An arginine on one of the target's helices sits between the two chains of the starting antibody, with an acidic side chain reaching it from each. The target is a DUF5615 domain-containing protein from Desulfuromonadales, and the binder is an antibody Fv. All structures and outcomes here are computed, and none comes from a measurement of affinity.

Target sequence: MKPASKVLTDENVSPRVVAFLRSSGFDVYDIKEQGLFGLADREVLALAQTEQRFVITHDADFGMLAINQGMPFTAIIYIRLRNLSPAAVINVINRFLQTEVDIATGMLVVIEEDRIRVRTL

Starting Fv: VH: EVKLEESGGGLVQPGGSMKLSCVASGFTSDNVTVNWVRQSPEKGLEWVAEIFLLTNNDVTYYAESVKGRFTISSDKSKRSVYLQMNNLRAEDTGIYFCSLLDDEFLYWGQGTLVTVSS VL: QAVVTQESALTTSPGETVTLTCRSSTGAIKTTDNVNWVQEKPDHLFTGLIGGTTKRFPGVPARFSGSLIGDKAALTITGAQTDDEAIYFCALDTIDPWVFGGGTKLTVL

The predicted pose of the binder on its target:
């Protein structure tokens, strides 16, 4: 994943994770910082597409919107962990950043404790 | 066994500065989080700052009450974490603990007393 | 910001089972949250008991257990001992910074 990628962090992503992403060189648009609480998931996904940003979320519904309803999207990074403490989330993202995976439009990336799954839609 | 040893506390005047140190050993995770937590009679336990110790870049985060005045840092070669406290106020008085999150377990040091008094 | 609430004081007797609770103002404590229970003894000696909501620290006696009960986290001491008299804090690592409860003073008579 390239530094300086444009991402959108969903309202369920900790400000501490947002700080980590910025320190790693990402251009982060955070839903919470914009005061956009309570947007429906399809509205968040549409905003990310308009902004040409990868969505980072703990919510499986974004994948469902992309797969089952065919909504246009840039890319979705779905972080699915048993423990969602900021330390655990930062740890798995940091490991993902050390991989050679290059995120492109149409990708759904699922990050778990022990594996990274990539699906091109 | 995780061991944490704090030092550097003492008496300081308002507006003064102080640097706390924490030497940490015995943790098993490759990436750990170190926190400073303070205890006072009026506020109880209060989280102050954290540093995520990553292999290539440390990430810091601060409580609003200390942002801009306190700086958390590390020296991995000395297994140490520091808290530089500037422009100290009476409400910063308390016992400062170094705490380390190794996986899901938050370990505690013995604490060091900081007294801000004229 | 989140507020974590605990009982201010509880009294028990040796051999009894006692349960301390921890409630978050932001909603139910979930299985994906990380709750720690910490024991404080004089003079400001903090000892971790439970991490990851249910997991004992190495060396912690089996009489200490952590769980979720309804919307709350709980610390249960099964067969309390006189040296369990202490202050018990819950710590919750949420989306916000670490939040600590006010502590429960447990008296064992």
């Amino acid at each position: 994943m390239k530094p300086a990628s444009k991402v959108l962090t969903d309202e369920n992503v900790s400000p501490r994770v947002v700080a980590f992403l910025r320190s790693s060189g990402f251009d982060v648009y955070d839903i919470k910082e914009q005061g956009l609480f309570g947007l429906a998931d399809r509205e968040v996904l549409a905003l990310a597409q308009t902004e040409q940003r990868f969505v980072i979320t703990h919510d499986a519904d974004f994948g469902m919107l992309a797969i089952n309803q065919g909504m246009p999207f840039t890319a979705i990074i779905y972080i699915r962990l048993r423990n969602l403490s900021p330390a655990a989330v930062i740890n798995v993202i940091n490991r993902f950043l050390q991989t050679e995976v290059d995120i492109a439009t149409g990708m759904l990336v699922v990050i778990e404790e022990d594996r990274i799954r990539v699906r091109t839609l | 066994e995780v061991k944490l040893e704090e030092s550097g506390g003492g008496l300081v005047q308002p507006g003064g500065s102080m640097k706390l140190s924490c030497v940490a050993s015995g943790f098993t995770s490759d990436n750990v989080t170190v926190n400073w937590v303070r205890q006072s009679p009026e506020k109880g336990l209060e989280w102050v700052a954290e540093i995520f110790l990553l292999t290539n870049n440390d990430v810091t985060y601060y409580a609003e009450s200390v942002k801009g005045r306190f700086t958390i840092s590390s020296d991995k070669s000395k297994r140490s974490v520091y808290l530089q406290m500037n422009n100290l106020r009476a409400e910063d008085t308390g016992i400062y603990f170094c705490s380390l999150l190794d996986d899901e377990f938050l370990y505690w040091g013995q604490g060091t007393l900081v007294t801000v008094s004229s | 910001q989140a507020v974590v609430t605990q009982e201010s004081a509880l009294t028990t007797s040796p051999g009894e089972t006692v349960t301390l609770t921890c409630r978050s103002s932001t909603g139910a404590i979930k299985t994906t949250d990380n709750v720690n229970w910490v024991q404080e003894k004089p003079d400001h000696l903090f000892t971790g008991l439970i991490g990851g909501t249910t997991k004992r620290f190495p060396g912690v006696p089996a009489r200490f257990s952590g769980s979720l009960i309804g919307d709350k986290a709980a610390l249960t001491i099964t067969g309390a001992q006189t040296d369990d008299e202490a202050i018990y804090f819950c710590a919750l690592d949420t989306i916000d910074p670490w939040v600590f409860g006010g502590g429960t003073k447990l008296t064992v008579l």

Numbering runs sequentially along each chain. Binder positions are called heavy-chain or light-chain, and other residues are the target's. The arginine is Arg16. Nearby lie a nonpolar helical patch (Phe20, Ala87, Ile90) and loop stretches at Asn12 to Ser14 and Arg82 to Ser85. Each mutant is compared with the parent sequence, the best design so far.

The first mutant combines heavy-chain F52W and N57G, both in CDR-H2. Phe52 rests against target Pro86, Ala87 and Ile90, while Asn57 hydrogen bonds to Ser23. Introduced into the parent sequence, the pair produces a large predicted loss in binding. The mutant cannot be placed reliably on the target. The larger ring may crowd the helix, and glycine gives up a polar side chain.

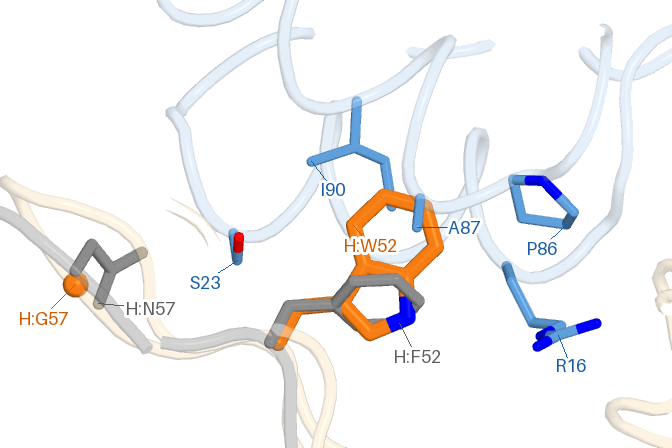
Heavy-chain F52W and N57G laid onto the parent pose near Ser23, Pro86, Ala87 and Ile90, with old side chains gray, new ones orange and target residues blue. These views use one predicted model apiece and draw its polar contacts as dashes; a bond that most other predictions lack is treated as absent in the text.

Light-chain P97V replaces a CDR-L3 proline that only grazes target Arg16. When it is introduced, the modelled complex is much weaker, and no dependable pose emerges. So slight a contact does not explain this, though valine may alter the loop's shape.

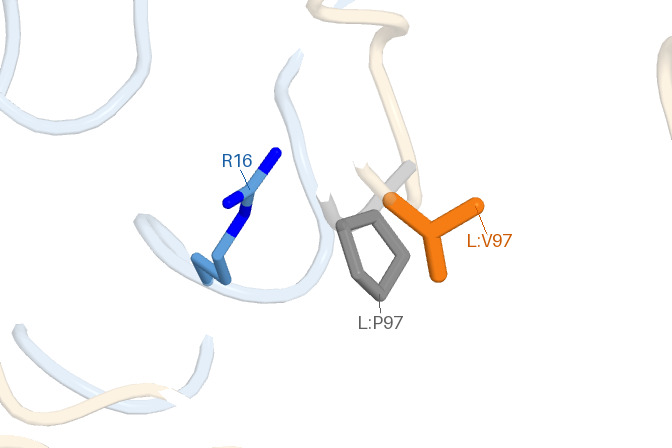
Light-chain P97V beside target Arg16.

Light-chain T32W comes with P97E at that same proline. Thr32, in CDR-L1, lies against target Arg82 and Leu84 and shares a backbone hydrogen bond with Leu84. Relative to the parent sequence, the pair seems to strongly disfavor complex formation in the model. The orientation becomes uncertain, perhaps because tryptophan is too bulky where the backbones meet.

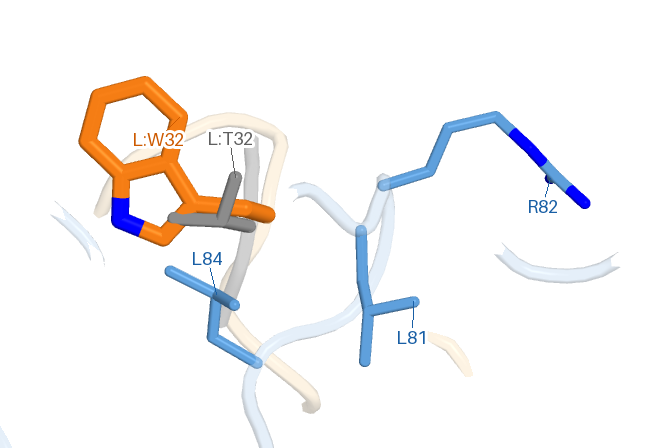
Light-chain T32W laid onto the parent pose near target Leu81, Arg82 and Leu84.

Light-chain D96Q and P97A change adjacent residues by target Arg16, to which Asp96 makes a backbone hydrogen bond. Together they produce a large loss in predicted binding, with no trustworthy geometry. Removing a negative charge near the arginine and freeing the backbone could each contribute.

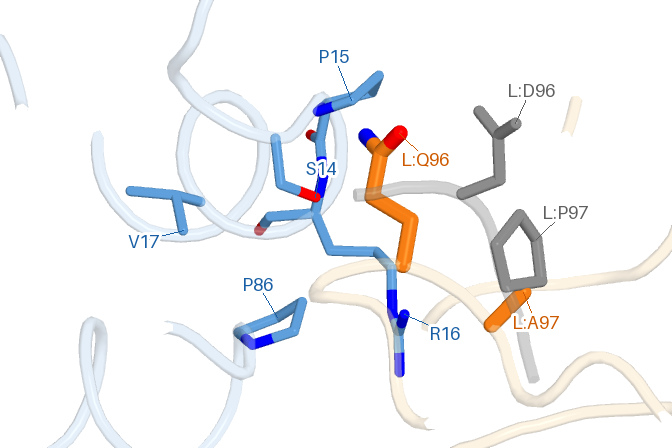
Light-chain D96Q and P97A laid onto the parent pose near target Ser14, Pro15 and Arg16.

Heavy-chain L54G and E104Y affect separate areas: Leu54 covers target Phe20 and Ile90, and Glu104 of CDR-H3 touches Asn83. With both introduced, the computed complex is far weaker. Its contacts cannot be assigned, but glycine would leave nonpolar surface uncovered, and tyrosine may fit poorly beside the loop.

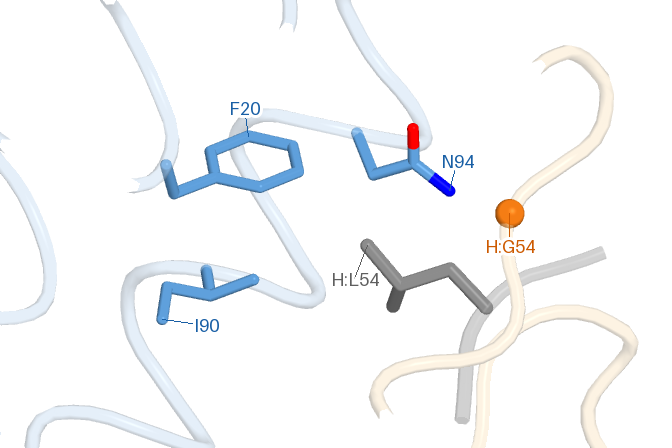
Heavy-chain L54G near target Phe20, Ile90 and Asn94.

Heavy-chain F52W now appears alone, replacing the ring against target Pro86, Ala87 and Ile90. It seems to sharply disfavor the modelled complex, again leaving the pose unresolved. Tryptophan is thus enough for a loss, probably by outgrowing the space, and the effect of heavy-chain N57G remains unknown.

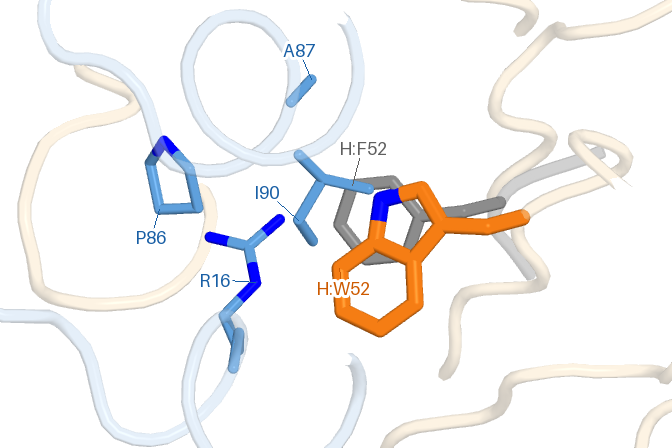
Heavy-chain F52W near target Arg16, Pro86, Ala87 and Ile90.

Heavy-chain E50A and light-chain D93Y replace the acids that form salt bridges with target Arg16. Introduced into the parent sequence, they produce a large predicted loss, and no credible arrangement is found. The arginine presumably needs charge compensation when enclosed, although this mutant cannot say which acid matters more.

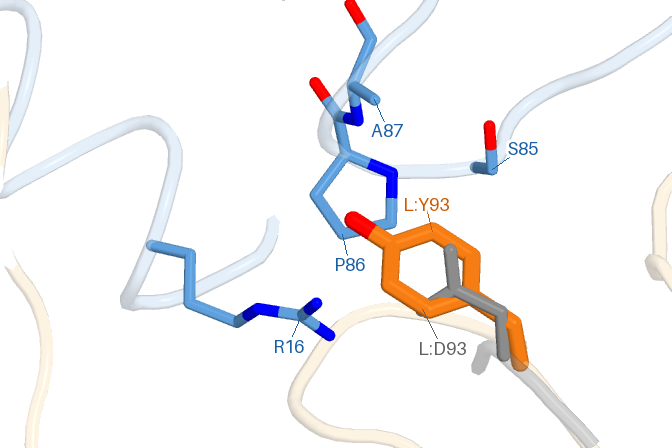
Light-chain D93Y laid onto the parent pose near target Arg16, Ser85 and Pro86.

Heavy-chain V59N changes a valine that leans on target Phe20. When it is introduced, the complex is predicted to be weaker. Asn59 still reaches Phe20, but heavy-chain Leu54 loses contact with target Ile90. A polar amide is probably a poorer neighbor for this hydrophobic cluster. The parent is still the starting sequence.

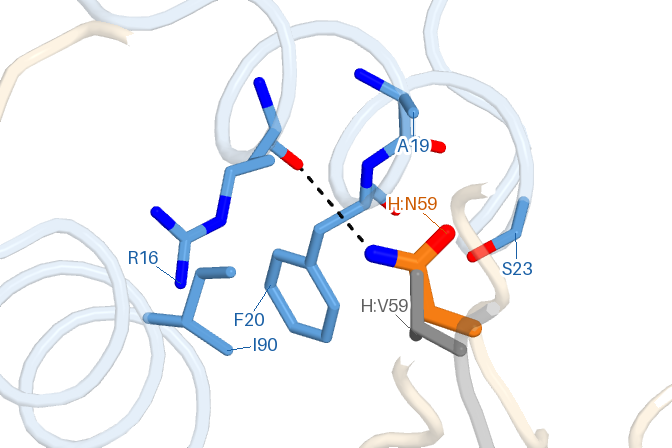
Heavy-chain V59N near target Ala19, Phe20 and Ile90.

Light-chain I95V is paired with P97E. Ile95 touches target Asn12 and Ser14, with a backbone hydrogen bond to Ser14, and Pro97 brushes Arg16. Relative to the parent sequence, the pair seems to favor complex formation in the model, and both substitutions are carried forward. Val95 keeps the Ser14 contacts but loses Asn12, Glu97 only skims Arg16, and light-chain Asp96 loses its backbone bond to the arginine. These contacts do not explain the gain, though extra negative charge near Arg16 may help. Proline is evidently dispensable here, which casts more suspicion on light-chain T32W in the earlier pair.

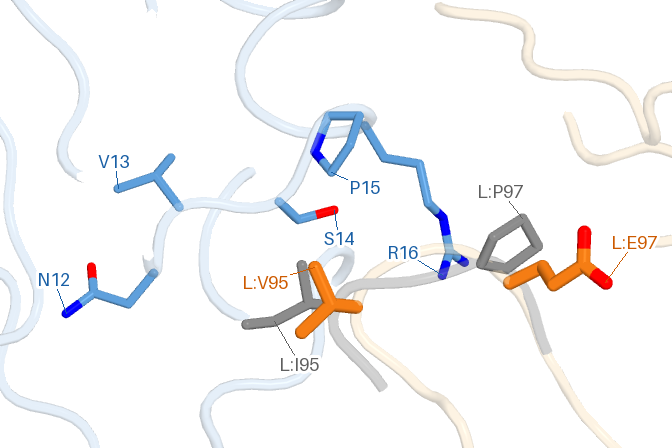
Light-chain I95V and P97E near target Asn12, Ser14 and Arg16.

Light-chain N34I and T94A come next. Asn34 lies at the fringe of target Asn83 and Ser85, and Thr94 makes a backbone hydrogen bond to Arg16. The pair produces a large loss in computed binding, leaving the placement in doubt. Alanine could keep a backbone bond in principle, so altered loop shape or a greasy isoleucine beside polar residues may be responsible.

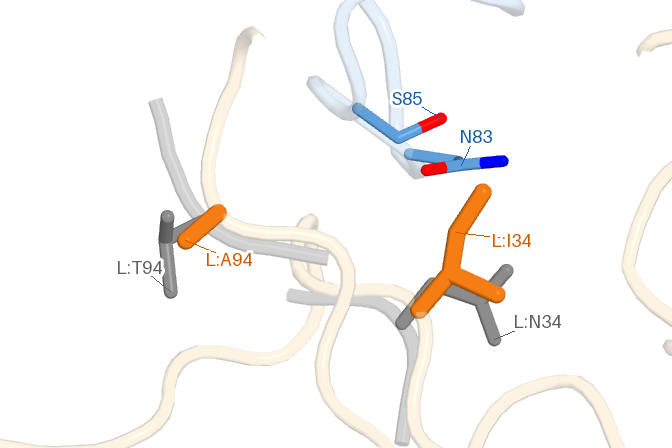
Light-chain N34I and T94A laid onto the parent pose near target Asn83 and Ser85.

Heavy-chain F52I and L54D revisit the helical patch. In this parent, Phe52 meets target Ala87 and Ile90, and Leu54 meets Phe20, Ile90 and Asn94. When both are introduced, the predicted complex is much weaker and has no well-defined pose. Isoleucine may not reproduce the flat ring's fit, and burying aspartate against nonpolar residues is usually costly.

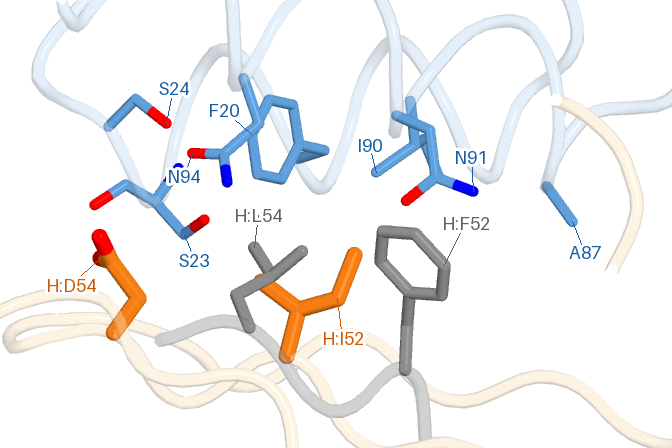
Heavy-chain F52I and L54D near target Phe20, Ala87, Ile90 and Asn94.

Light-chain V95H replaces the valine that touches target Ser14. It seems to favor the modelled complex, and this mutant becomes the parent sequence. His95 keeps the backbone hydrogen bond to Ser14 and regains contact with Asn12, suggesting that the loop rewards more reach than valine offers.

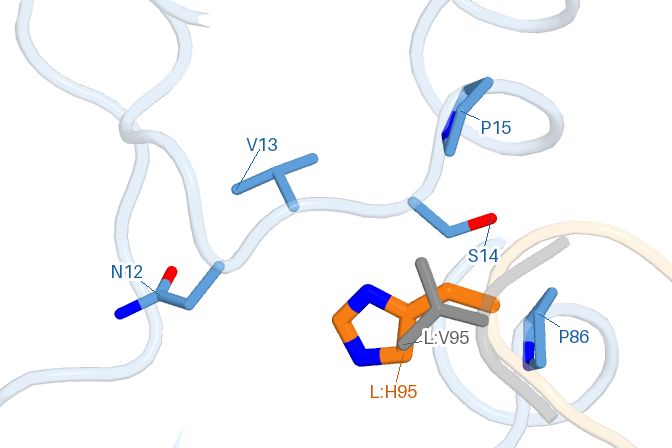
Light-chain V95H near target Asn12, Ser14 and Pro15.

Light-chain H95M and D96E change that histidine, against target Asn12 and Ser14, and an aspartate that now only grazes Pro15 and Arg16. Introduced into the parent sequence, they produce a gain in predicted binding, and both are kept. Met95 preserves the histidine's contacts and extends to target Pro15 and Lys32, while Glu96 stays at the margin of Arg16. The wider contact suggests a role for methionine, but the substitutions are not separated here.

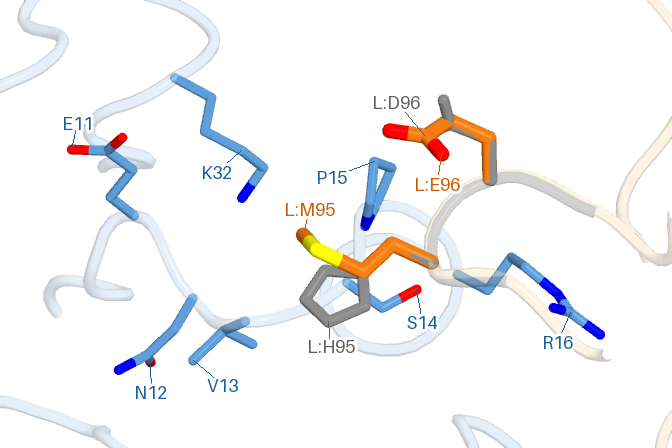
Light-chain H95M and D96E near target Asn12, Ser14, Pro15, Arg16 and Lys32.

Heavy-chain T55S and light-chain T94L replace threonines, the former just reaching target Asn94 and the latter bonding to Arg16 through its backbone. With both introduced, the computed complex is far weaker. The pose shifts, and neither new residue holds a consistent contact. Heavy-chain Phe52 trades target Ala87 for Arg16 and Pro86, Leu54 trades Asn94 for Ala19, and Val59 leaves Phe20. Light-chain Thr94 may help position CDR-L3, since both mutants lacking it fare badly, though each carries another substitution.

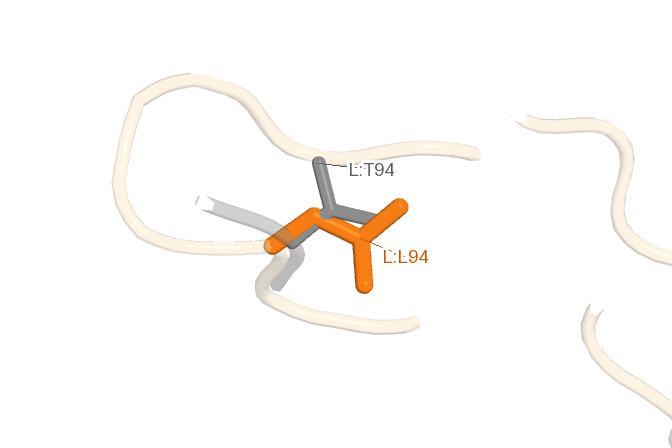
Light-chain T94L with the parent laid onto the new pose, where no target residue is near enough to draw.

Heavy-chain F52G removes the ring against target Ala87 and Ile90, while light-chain D93E lengthens an acid that pairs with Arg16 and touches Ser85. Relative to the parent sequence, they seem to strongly disfavor the predicted complex, and no reliable pose remains. Glycine probably leaves a cavity, and glutamate may misplace the charge despite conserving it.

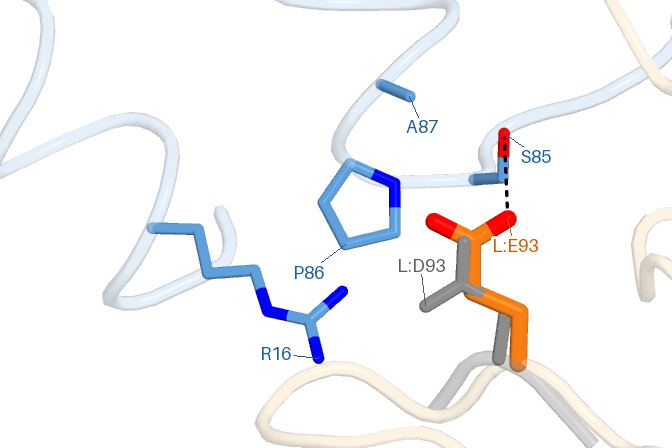
Light-chain D93E near target Arg16, Ser85 and Pro86.

Light-chain M95H replaces the methionine spanning target Asn12, Ser14, Pro15 and Lys32, with light-chain Glu96 left in place. It produces a loss in predicted binding. His95 keeps the Ser14 bond and adds a hydrogen bond to the Asn12 backbone, but no longer reaches Pro15 or Lys32. This isolates methionine's advantage and suggests that its broader packing outweighs the extra hydrogen bond.

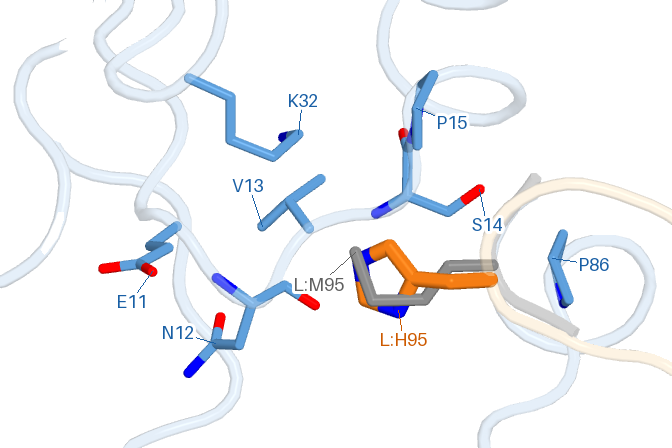
Light-chain M95H near target Asn12, Ser14, Pro15 and Lys32.

The best design overall carries light-chain I95M, D96E and P97E, all in CDR-L3, with the heavy chain unchanged. Its interface is confidently modelled, and its predicted binding is far better than the start's.

Final Fv: VH: EVKLEESGGGLVQPGGSMKLSCVASGFTSDNVTVNWVRQSPEKGLEWVAEIFLLTNNDVTYYAESVKGRFTISSDKSKRSVYLQMNNLRAEDTGIYFCSLLDDEFLYWGQGTLVTVSS VL: QAVVTQESALTTSPGETVTLTCRSSTGAIKTTDNVNWVQEKPDHLFTGLIGGTTKRFPGVPARFSGSLIGDKAALTITGAQTDDEAIYFCALDTMEEWVFGGGTKLTVL

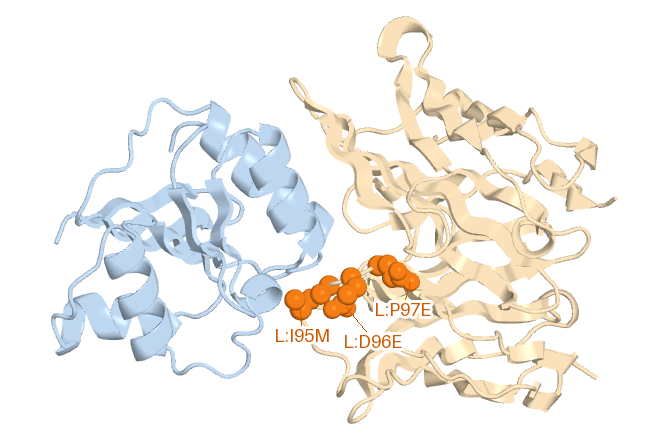
The final complex, with the target pale blue, the binder pale orange and side chains that differ from the start as orange spheres.

The predictions favor a binder that surrounds target Arg16, using heavy-chain Glu50 and light-chain Asp93 for salt bridges, light-chain Thr94 for a backbone bond and heavy-chain Tyr61 for packing. At the Phe20, Ala87 and Ile90 patch, they favor closely fitted nonpolar side chains, namely heavy-chain Phe52, Leu54 and Val59. The target's Arg82 to Leu84 loop is met by the small light-chain Thr32 and by heavy-chain Glu104. Light-chain position 95 does best with a long, flexible methionine that stretches to target Pro15 and Lys32 while keeping the backbone bond to Ser14. Glutamates fit at light-chain 96 and 97, though their individual value is unsettled.

The clearest substitutions to avoid, each predicted to weaken binding by itself, are heavy-chain F52W and V59N and light-chain P97V. Paired mutants also argue, less specifically, against stripping the acids around Arg16, putting glycine or charge on the nonpolar patch, enlarging light-chain Thr32 or replacing light-chain Thr94.